# Fitting a minibinder to an exposed strand of CTP pyrophosphohydrolase

An exposed protein strand poses a double chemical problem. Its backbone offers hydrogen bonds that water already satisfies, and its side chains form an uneven surface that a partner must fit at the same time. The site considered here, on a CTP pyrophosphohydrolase from Thermaceae, combines such a strand with neighboring loops.

Target sequence: MIEFDQNGTRFYYRVAGVAIKEGQVLLCRHPSGSYWVLPGGRVIPREDSKTALRREIREELCLEATIGPLLWVVENFFELNHRIYHELGLYYRMEVPLELSSETFVVLSASIGLEFGWFRLDQLPNLNLQPPFLRQALRNPPTSVEHVVQGEFARKPGSRLV

Starting minibinder: RSVRIRYRNENPDADVSRVIVEVINRDGESTDHRATGLGSIEEGAVIIPASELREQPLRVRFNPKDPRAKIRALEVARVN

Backbone model:
């Protein structure tokens, strides 16, 4: 598990996959949560990021993903439950052998159930998709890797830039 | 332990009194469960008994009789 807490800030390292079919992207959500994200999970110390993404998709969907090029390196800064988070994310294009459907579904695993669904790219601005840059950027994924910094930068948690 | 799934219908014009919850194992075999309302036409629940949870991961699909229904999961919880 590649994460640590220091001075009220939690750092962790995550991979996520971008599966697009016929103008629709695969997203997931914890049912108790209010937002959608790209499928993925935390990287563990003994695997590289593509291996981590294949493992996470196998665990969450019971499917074997084909991992393509890296699209984004994302630094996501957010506050949740009085804790500041600094998430490093590697977002890969991927292909999954999963049929399109108009309805979401839940996958039950050893840990907890996740809800998955296919969403039209043109509807993403109306969806609580996190991080927010994806709501427009998924319509035109980059041809070479881009670095994205999302969220508030602070010299202290919650402070404004001087 | 058994799993309770609560869900909501987000299309208020659709009838969700009859929702079949299909549980599909890794071999593609499925078992149907009839969901029950929670005193509301907008929400329902299903309990998947522990005997059907031995082979994981499982895929759970909502099959409302009214195809206009837009079902979203609200909660997935282990229950005794």
């Amino acid at each position: 598990m590649i994460e640590f807490d220091q001075n009220g800030t939690r750092f962790y390292y995550r991979v996520a996959g971008v599966a697009i079919k016929e103008g629709q992207v695969l997203l997931c959500r914890h049912p108790s949560g209010s937002y959608w994200v790209l499928p993925g999970g935390r990287v563990i110390p003994r695997e590289d990021s593509k291996t981590a993404l294949r493992r996470e998709i196998r665990e969450e969907l019971c499917l074997e993903a084909t991992i393509g090029p890296l699209l984004w390196v994302v630094e996501n800064f957010f506050e949740l439950n009085h804790r500041i988070y600094h998430e490093l994310g590697l977002y890969y294009r991927m292909e999954v052998p999963l049929e399109l459907s108009s309805e979401t579904f839940v996958v039950l695993s050893a840990s907890i159930g996740l809800e998955f669904g296919w969403f039209r790219l043109d509807q993403l601005p109306n969806l609580n998709l996190q991080p927010p840059f994806l709501r427009q950027a998924l319509r035109n994924p980059p041809t070479s890797v881009e670095h994205v910094v999302q969220g508030e930068f602070a010299r202290k948690p919650g402070s404004r830039l001087v | 332990r058994s799993v309770r799934i609560r869900y909501r219908n987000e299309n208020p014009d659709a009838d969700v009194s009859r929702v079949i919850v299909e549980v599909i194992n890794r071999d593609g075999e499925s078992t149907d469960h009839r969901a029950t309302g929670l005193g509301s036409i907008e929400e329902g629940a299903v309990i998947i008994p522990a005997s059907e949870l031995r082979e994981q991961p499982l895929r759970v699909r909502f099959n409302p009789k009214d195809p206009r229904a837009k079902i979203r999961a609200l909660e997935v919880a282990r229950v005794n």

All structures and outcomes below come from a model's predictions, and none from experiment.

The 80-residue binder starts with its fifth strand paired to the target: Leu58 and Val60 make backbone hydrogen bonds with target Leu108 and Val106, respectively. Its sixth strand runs past target Arg29 and Pro31. Each step mutates the current lead, meaning the best binder so far, and is compared with it. Mutations carry forward only when a variant becomes the lead.

## Step 1: What does asparagine 63 to lysine do?

Prediction: The variant is about as likely to bind as the start. Neither side chain at this loop position keeps a contact with the target. Elsewhere, binder Phe62 leaves target Val106, and hydrogen bonds to target Thr104 and Glu115 disappear, at no evident cost.

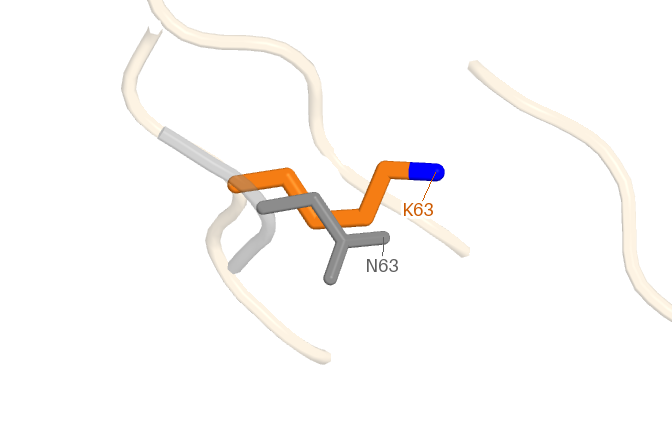
Asparagine 63 to lysine, with the old side chain gray and the new one orange; target residues, blue in these close-ups, are too distant to appear here. Dashes in these pictures mark polar contacts in a single prediction; some don't hold up in repeat predictions, and the text doesn't count them.

## Step 2: What about arginine 59 to glutamine, arginine 72 to glutamate and arginine 78 to glutamate?

Prediction: The modelled chance of binding hardly moves. Binder Gln59 rests against target Phe105 as the arginine did. On the sixth strand, Glu72 gains a salt bridge to target Arg29, while position 78 loses its hydrogen bonds to the backbone of target Ser109 and Ala110. Gain and loss may cancel.

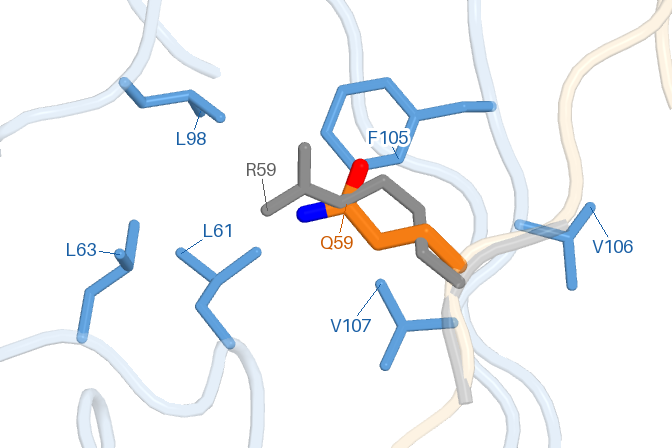
Arginine 59 to glutamine, near target Phe105, Val106 and Val107.

## Step 3: How do glutamine 56 to glutamate, arginine 59 to leucine and leucine 74 to phenylalanine fare?

Prediction: This design is less likely to bind, and the model cannot place it reliably. In the lead, loop residue Gln56 hydrogen-bonds to the backbone of target Ala110, Arg59 lies against target Phe105, and Leu74 grazes target Pro31 and Ser32. Glutamate lacks glutamine's hydrogen-bond donor, a possible cause, though any of the three mutations could be responsible.

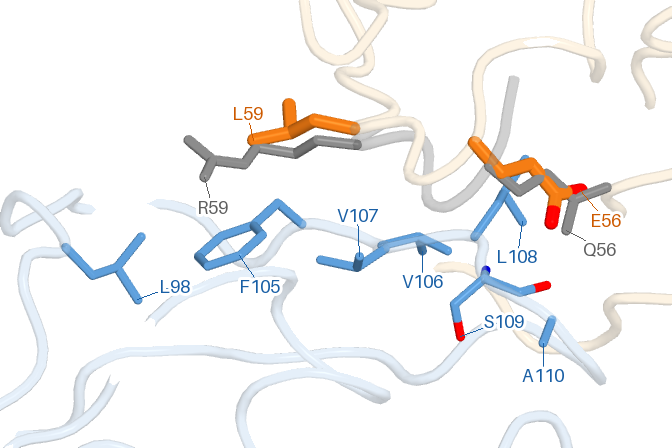
Arginine 59 to leucine and glutamine 56 to glutamate, along target Phe105 through Ala110.

## Step 4: What comes of arginine 61 to phenylalanine with leucine 74 to glutamate?

Prediction: By the model, the variant is far more likely to bind, and it becomes the current lead. On the fifth strand, Arg61 only brushed target Phe105, whereas Phe61 settles against it. Binder Glu74 stays as marginal to the interface as the leucine was. Binder Leu58 also gains packing with target Leu108, although hydrogen bonds to target Thr104 and Ser109 go.

Two aromatic rings shielding each other from water offer a plausible explanation, but the mutations arrive together and neither can take sole credit.

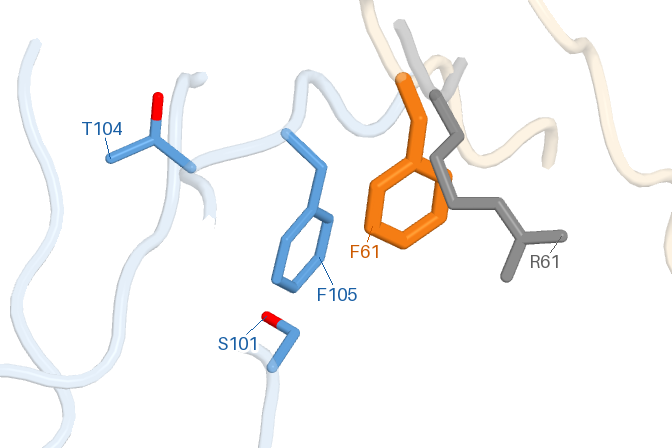
Arginine 61 to phenylalanine, beside target Ser101, Thr104 and Phe105.

## Step 5: What follows from phenylalanine 61 to leucine, arginine 72 to lysine and valine 76 to glutamine?

Prediction: Binding becomes far less likely in the model, with no dependable arrangement of the complex. Leucine removes the ring that met target Phe105, and polar glutamine replaces the valine against target Pro31. Both could erode nonpolar packing. Lysine keeps the charge of binder Arg72, which only skims the target in this lead.

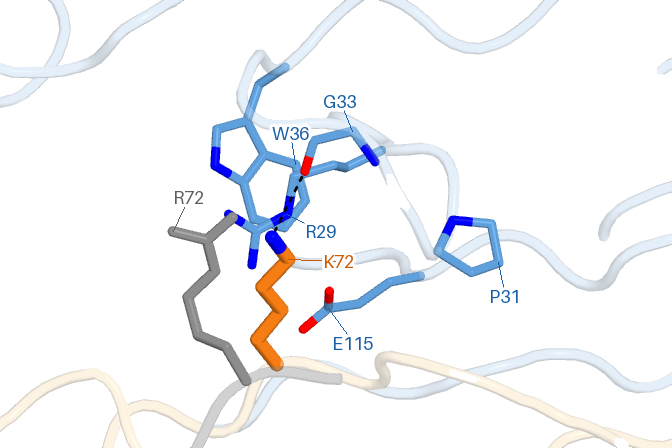
Arginine 72 to lysine, near target Arg29, Trp36 and Glu115.

## Step 6: What is the effect of arginine 78 to lysine?

Prediction: The model finds binding about equally likely. Binder Arg78 hydrogen-bonds to the backbone of target Ala110, while the shorter lysine finds no lasting partner. That bond appears dispensable, perhaps because water replaces it easily.

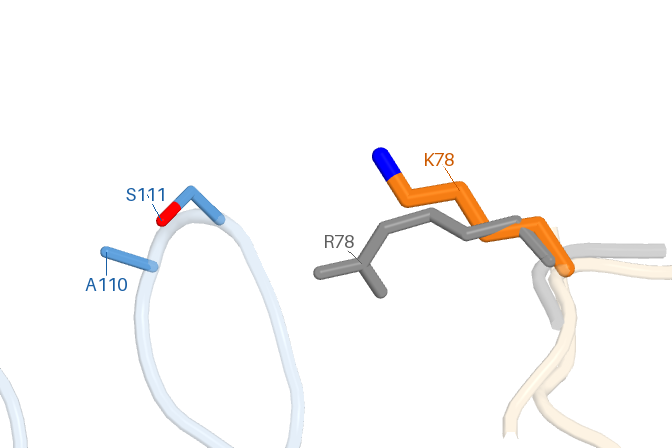
Arginine 78 to lysine, beside target Ala110 and Ser111.

## Step 7: What about glutamine 56 to valine, leucine 58 to phenylalanine and alanine 73 to isoleucine?

Prediction: The computed likelihood of binding is essentially unchanged. Binder Val56 gives up glutamine's hydrogen bonds and lies against target Cys62 and Ser109. Phe58 preserves both the backbone pairing and the packing with target Leu108. Ile73 reaches target Val106 and trades backbone hydrogen bonds with target Arg29 and Glu115 for pairing with target Ser32. The site seems to accommodate these nonpolar replacements as a set.

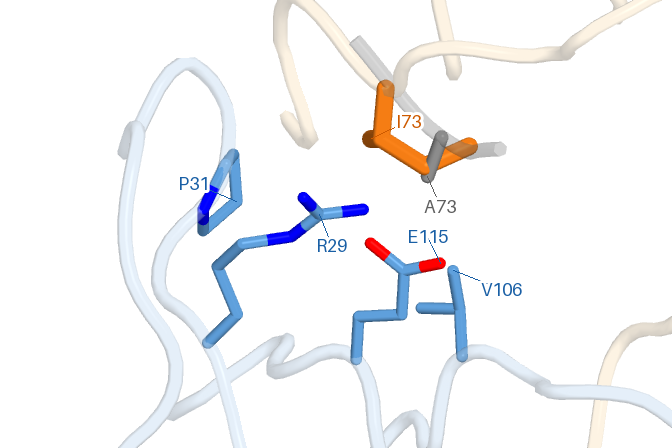
Alanine 73 to isoleucine, among target Arg29, Pro31, Val106 and Glu115.

## Step 8: How does glutamine 56 to glutamate fare with arginine 72 to proline?

Prediction: The pair is far less likely to bind, by the model, which settles on no trustworthy placement. Glutamate puts a negative charge where binder Gln56 bonded to the backbone of target Ser109 and Ala110. Proline replaces a lightly engaged arginine, but it removes a backbone NH and may distort the sixth strand. Glu56 also features in step 3, which makes it suspect without isolating it.

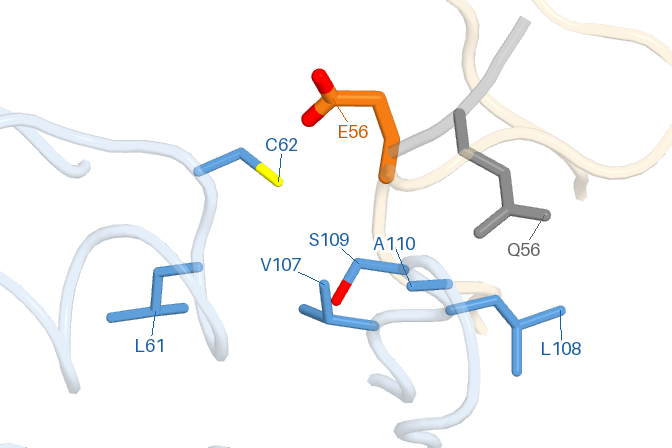
Glutamine 56 to glutamate, overlaid on the lead's pose near target Cys62, Ser109 and Ala110.

## Step 9: What does asparagine 63 to lysine do in the current lead?

Prediction: The model rates this variant more likely to bind, making it the new lead. Binder position 63 still has no persistent target contact, so the contacts do not explain the gain. The same mutation is neutral in step 1, suggesting that its effect depends on the surrounding sequence.

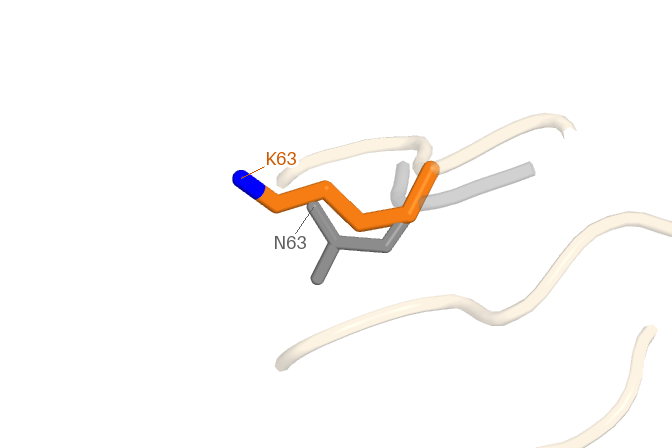
Asparagine 63 to lysine, with no target residue near enough to draw.

## Step 10: What comes of phenylalanine 61 to threonine with glutamate 74 to tyrosine?

Prediction: The design is less likely to bind, according to the model. Small, polar Thr61 scarcely reaches target Phe105, and Tyr74, like the glutamate, only grazes target Pro31 and Ser32. Binder Ala73 also loses its packing with target Pro31, and Arg78 its bond to target Ala110. This fits a role for the aromatic contact, though positions 61 and 74 again change together.

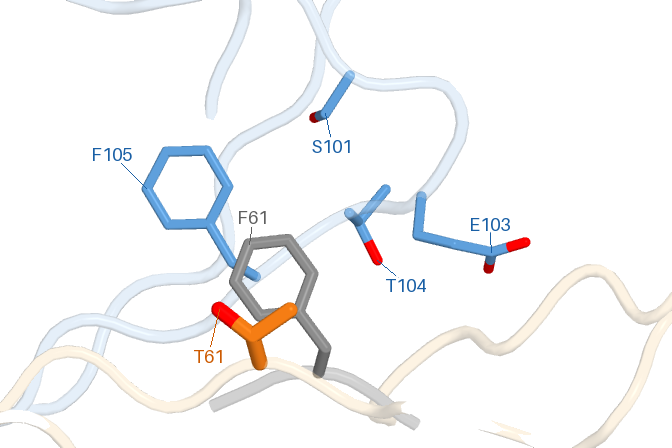
Phenylalanine 61 to threonine, near target Glu103, Thr104 and Phe105.

## Step 11: What about isoleucine 48 to glutamine, leucine 58 to arginine and glutamate 75 to aspartate?

Prediction: Modelled binding is far less likely, and the binder's position becomes uncertain. In the lead, Leu58 meets target Leu108 through both backbone and side chain, while fourth-strand Ile48 touches it lightly. Binder Glu75 just brushes target Pro31. Bringing charged and polar groups toward a leucine probably costs them water without supplying new partners.

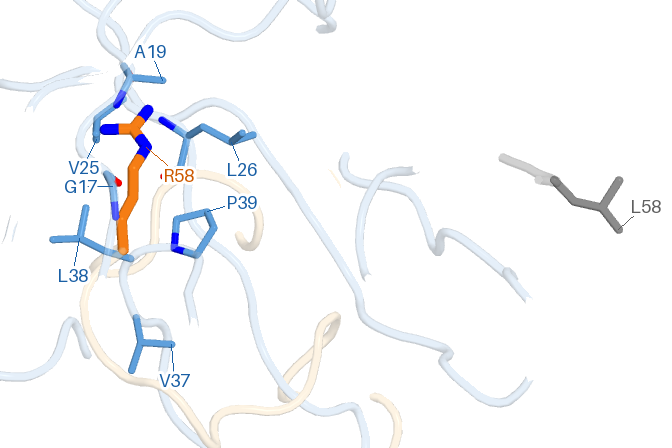
Leucine 58 to arginine, overlaid on the lead's pose with target Val25, Leu26, Val37 and Leu38.

## Step 12: What follows from arginine 59 to tyrosine, valine 60 to asparagine and glutamate 74 to aspartate?

Prediction: The model judges the variant far less likely to bind and gives no reliable complex. Binder Val60 sits in the paired strand, against target Val106 and Leu108. Asparagine is polar and less suited to strands, so it could disturb both packing and pairing. The mutations at 59, beside target Phe105, and at the peripheral 74 may also contribute.

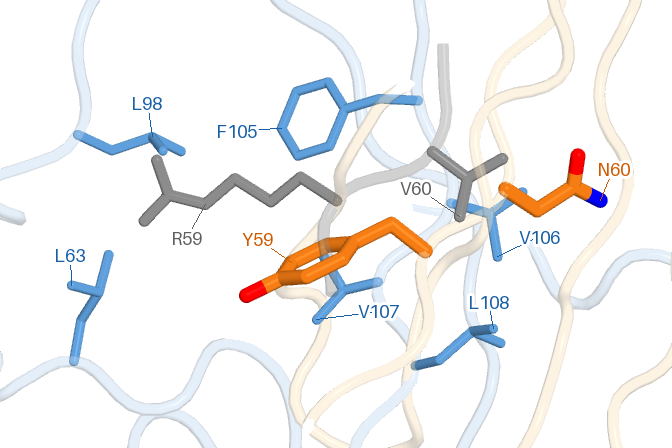
Arginine 59 to tyrosine and valine 60 to asparagine, overlaid on the lead's pose near target Phe105, Val106 and Leu108.

## Step 13: What is the effect of threonine 36 to valine?

Prediction: Swapping this hydroxyl for a methyl leaves the design less likely to bind in the model. Neither loop residue holds a target contact, and binder Glu74 even gains a backbone hydrogen bond with target Ser32. The contacts leave the decline unexplained.

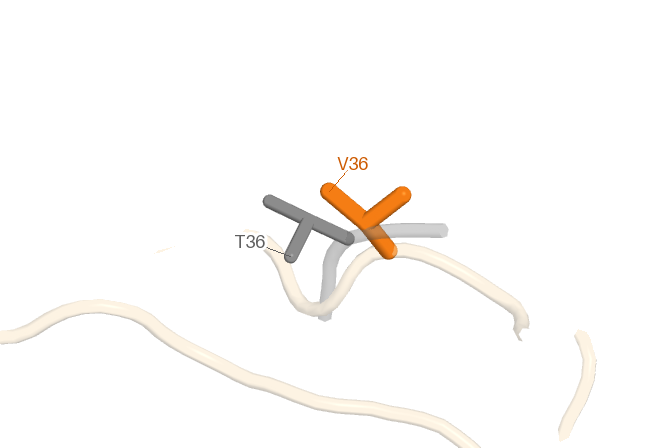
Threonine 36 to valine, with no target residue within drawing range.

## Step 14: How do asparagine 9 to serine, glutamate 42 to aspartate and arginine 78 to glutamate fare?

Prediction: Together they make binding more likely, by the model, and all three enter the current lead. Binder positions 9, in the first strand, and 42, in a loop, have no lasting target contact before or after. Glu78 gives up the hydrogen bond to target Ala110. No new contact accounts for the gain, which might reflect overall charge or the binder's own fold.

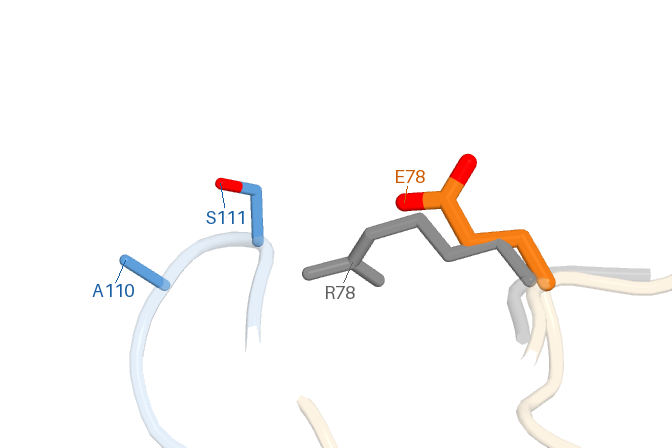
Arginine 78 to glutamate, beside target Ala110 and Ser111.

## Step 15: What about leucine 53 to alanine, proline 57 to serine and alanine 73 to isoleucine?

Prediction: This combination comes out less likely to bind. Leu53, in the binder's helix, leans on target Leu108, and alanine loses that contact. Ser57 still meets target Cys62, but binder Gln56 loses packing with target Leu108 and Ser109. Ile73 adds packing with target Val106 and Glu115. Since step 7 tolerates Ile73, thinner cover around target Leu108 or a looser binder loop seems the likelier cause.

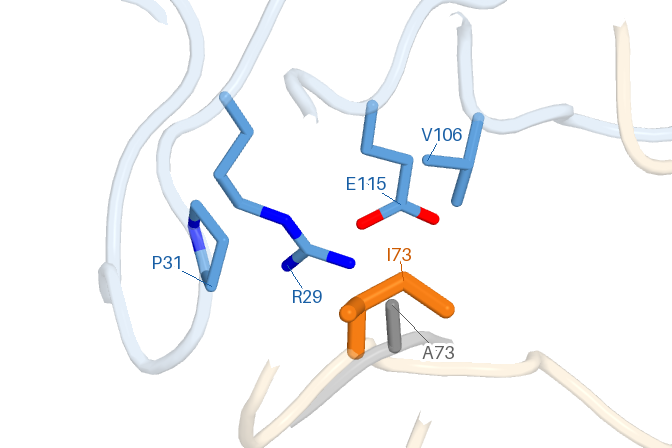
Alanine 73 to isoleucine, with target Arg29, Pro31, Val106 and Glu115.

## Step 16: What does isoleucine 5 to valine do?

Prediction: With one carbon fewer, the design is less likely to bind, by the model. First-strand Ile5 reaches target Leu108, and valine falls short. Binder Val3 loses its contact with the same leucine, although Phe62 gains one with target Val106. This lone mutation gives the cleanest suggestion that enclosing target Leu108 matters.

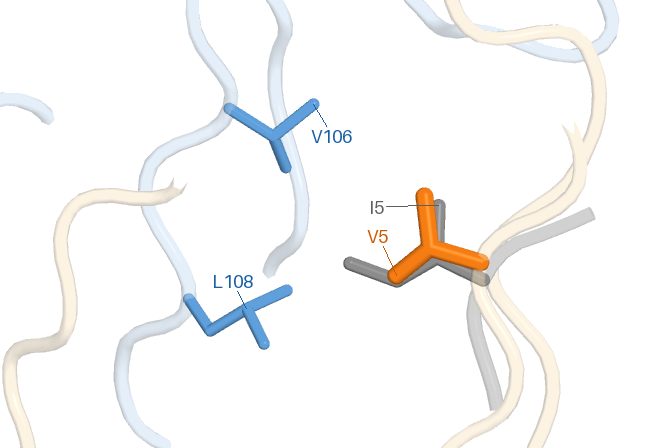
Isoleucine 5 to valine, near target Val106 and Leu108.

## Step 17: What is the effect of arginine 72 to lysine alone?

Prediction: The modelled likelihood of binding stays about level. Both side chains put a positive charge near target Arg29. Lysine loses contact with target Trp36 but hydrogen-bonds to the backbone of target Pro31 and Gly33. Binder Ala73 loses its contacts, while Glu10 gains a salt bridge to target Arg29. This tolerance points toward the other mutations in step 5, although the lead has since changed.

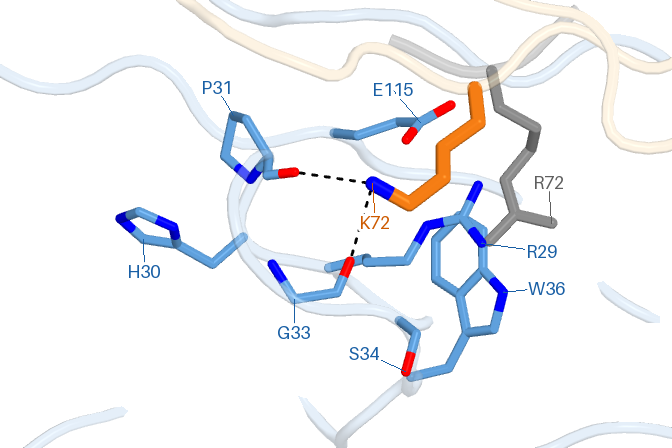
Arginine 72 to lysine, among target Arg29, Pro31, Gly33 and Trp36.

## Step 18: What comes of isoleucine 48 to arginine with proline 64 to isoleucine?

Prediction: The variant is far less likely to bind, and the model cannot dock it convincingly. In this lead, Ile48 presses against target Leu108, a nonpolar setting that probably suits arginine poorly. Binder Pro64 has no stable target contact, but replacing its rigid ring could reshape the loop after the paired strand.

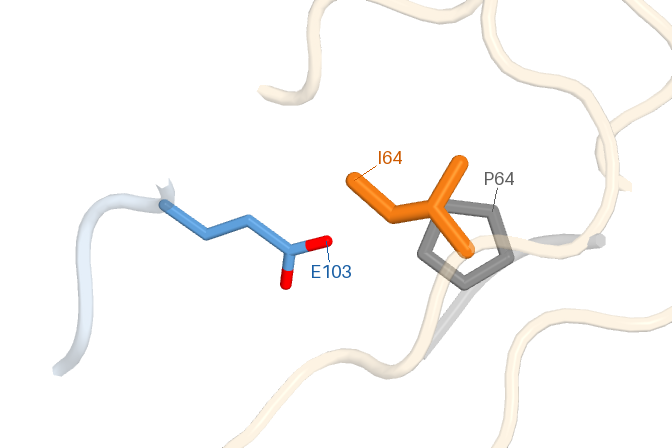
Proline 64 to isoleucine, overlaid on the lead's pose near target Glu103.

## What this target wants from a binder

The best design is the lead from step 14, predicted to be far more likely to bind than the start, with a confidently modelled interface. It carries Phe61 and Glu74 from step 4, Lys63 from step 9, and Ser9, Asp42 and Glu78 from step 14.

Final sequence: RSVRIRYRSENPDADVSRVIVEVINRDGESTDHRATGLGSIDEGAVIIPASELREQPLRVFFKPKDPRAKIRAEEVAEVN

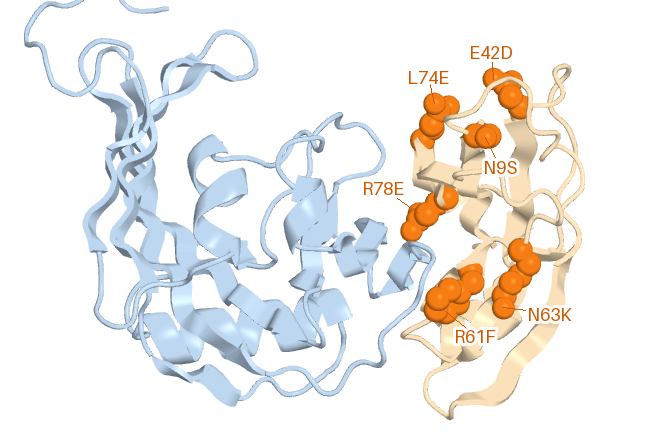
The final complex, with the target pale blue, the binder pale orange and the side chains that differ from the start as orange spheres.

The predictions favor a paired strand surrounded by nonpolar packing. Binder positions 58 and 60 bond to the backbone of target Leu108 and Val106, with leucine or phenylalanine accepted at 58 and valine at 60. Together with binder Val3, Ile5, Ile48 and Leu53, they enclose target Leu108. An aromatic ring at 61 appears to suit target Phe105, though it is never tested alone.

Around that center, binder Gln56 and Pro57 meet the target's loops, and Ala73 and Val76 cover target Pro31. Positions 72 and 78 are more forgiving, each appearing as arginine, lysine or glutamate in variants with no predicted loss.

The predictions argue against shortening the side chains around target Leu108. On the less certain evidence of combined mutations, they also disfavor polar or charged residues at binder positions 48, 58 and 60, glutamate at 56, proline at 72 and loss of the ring at 61.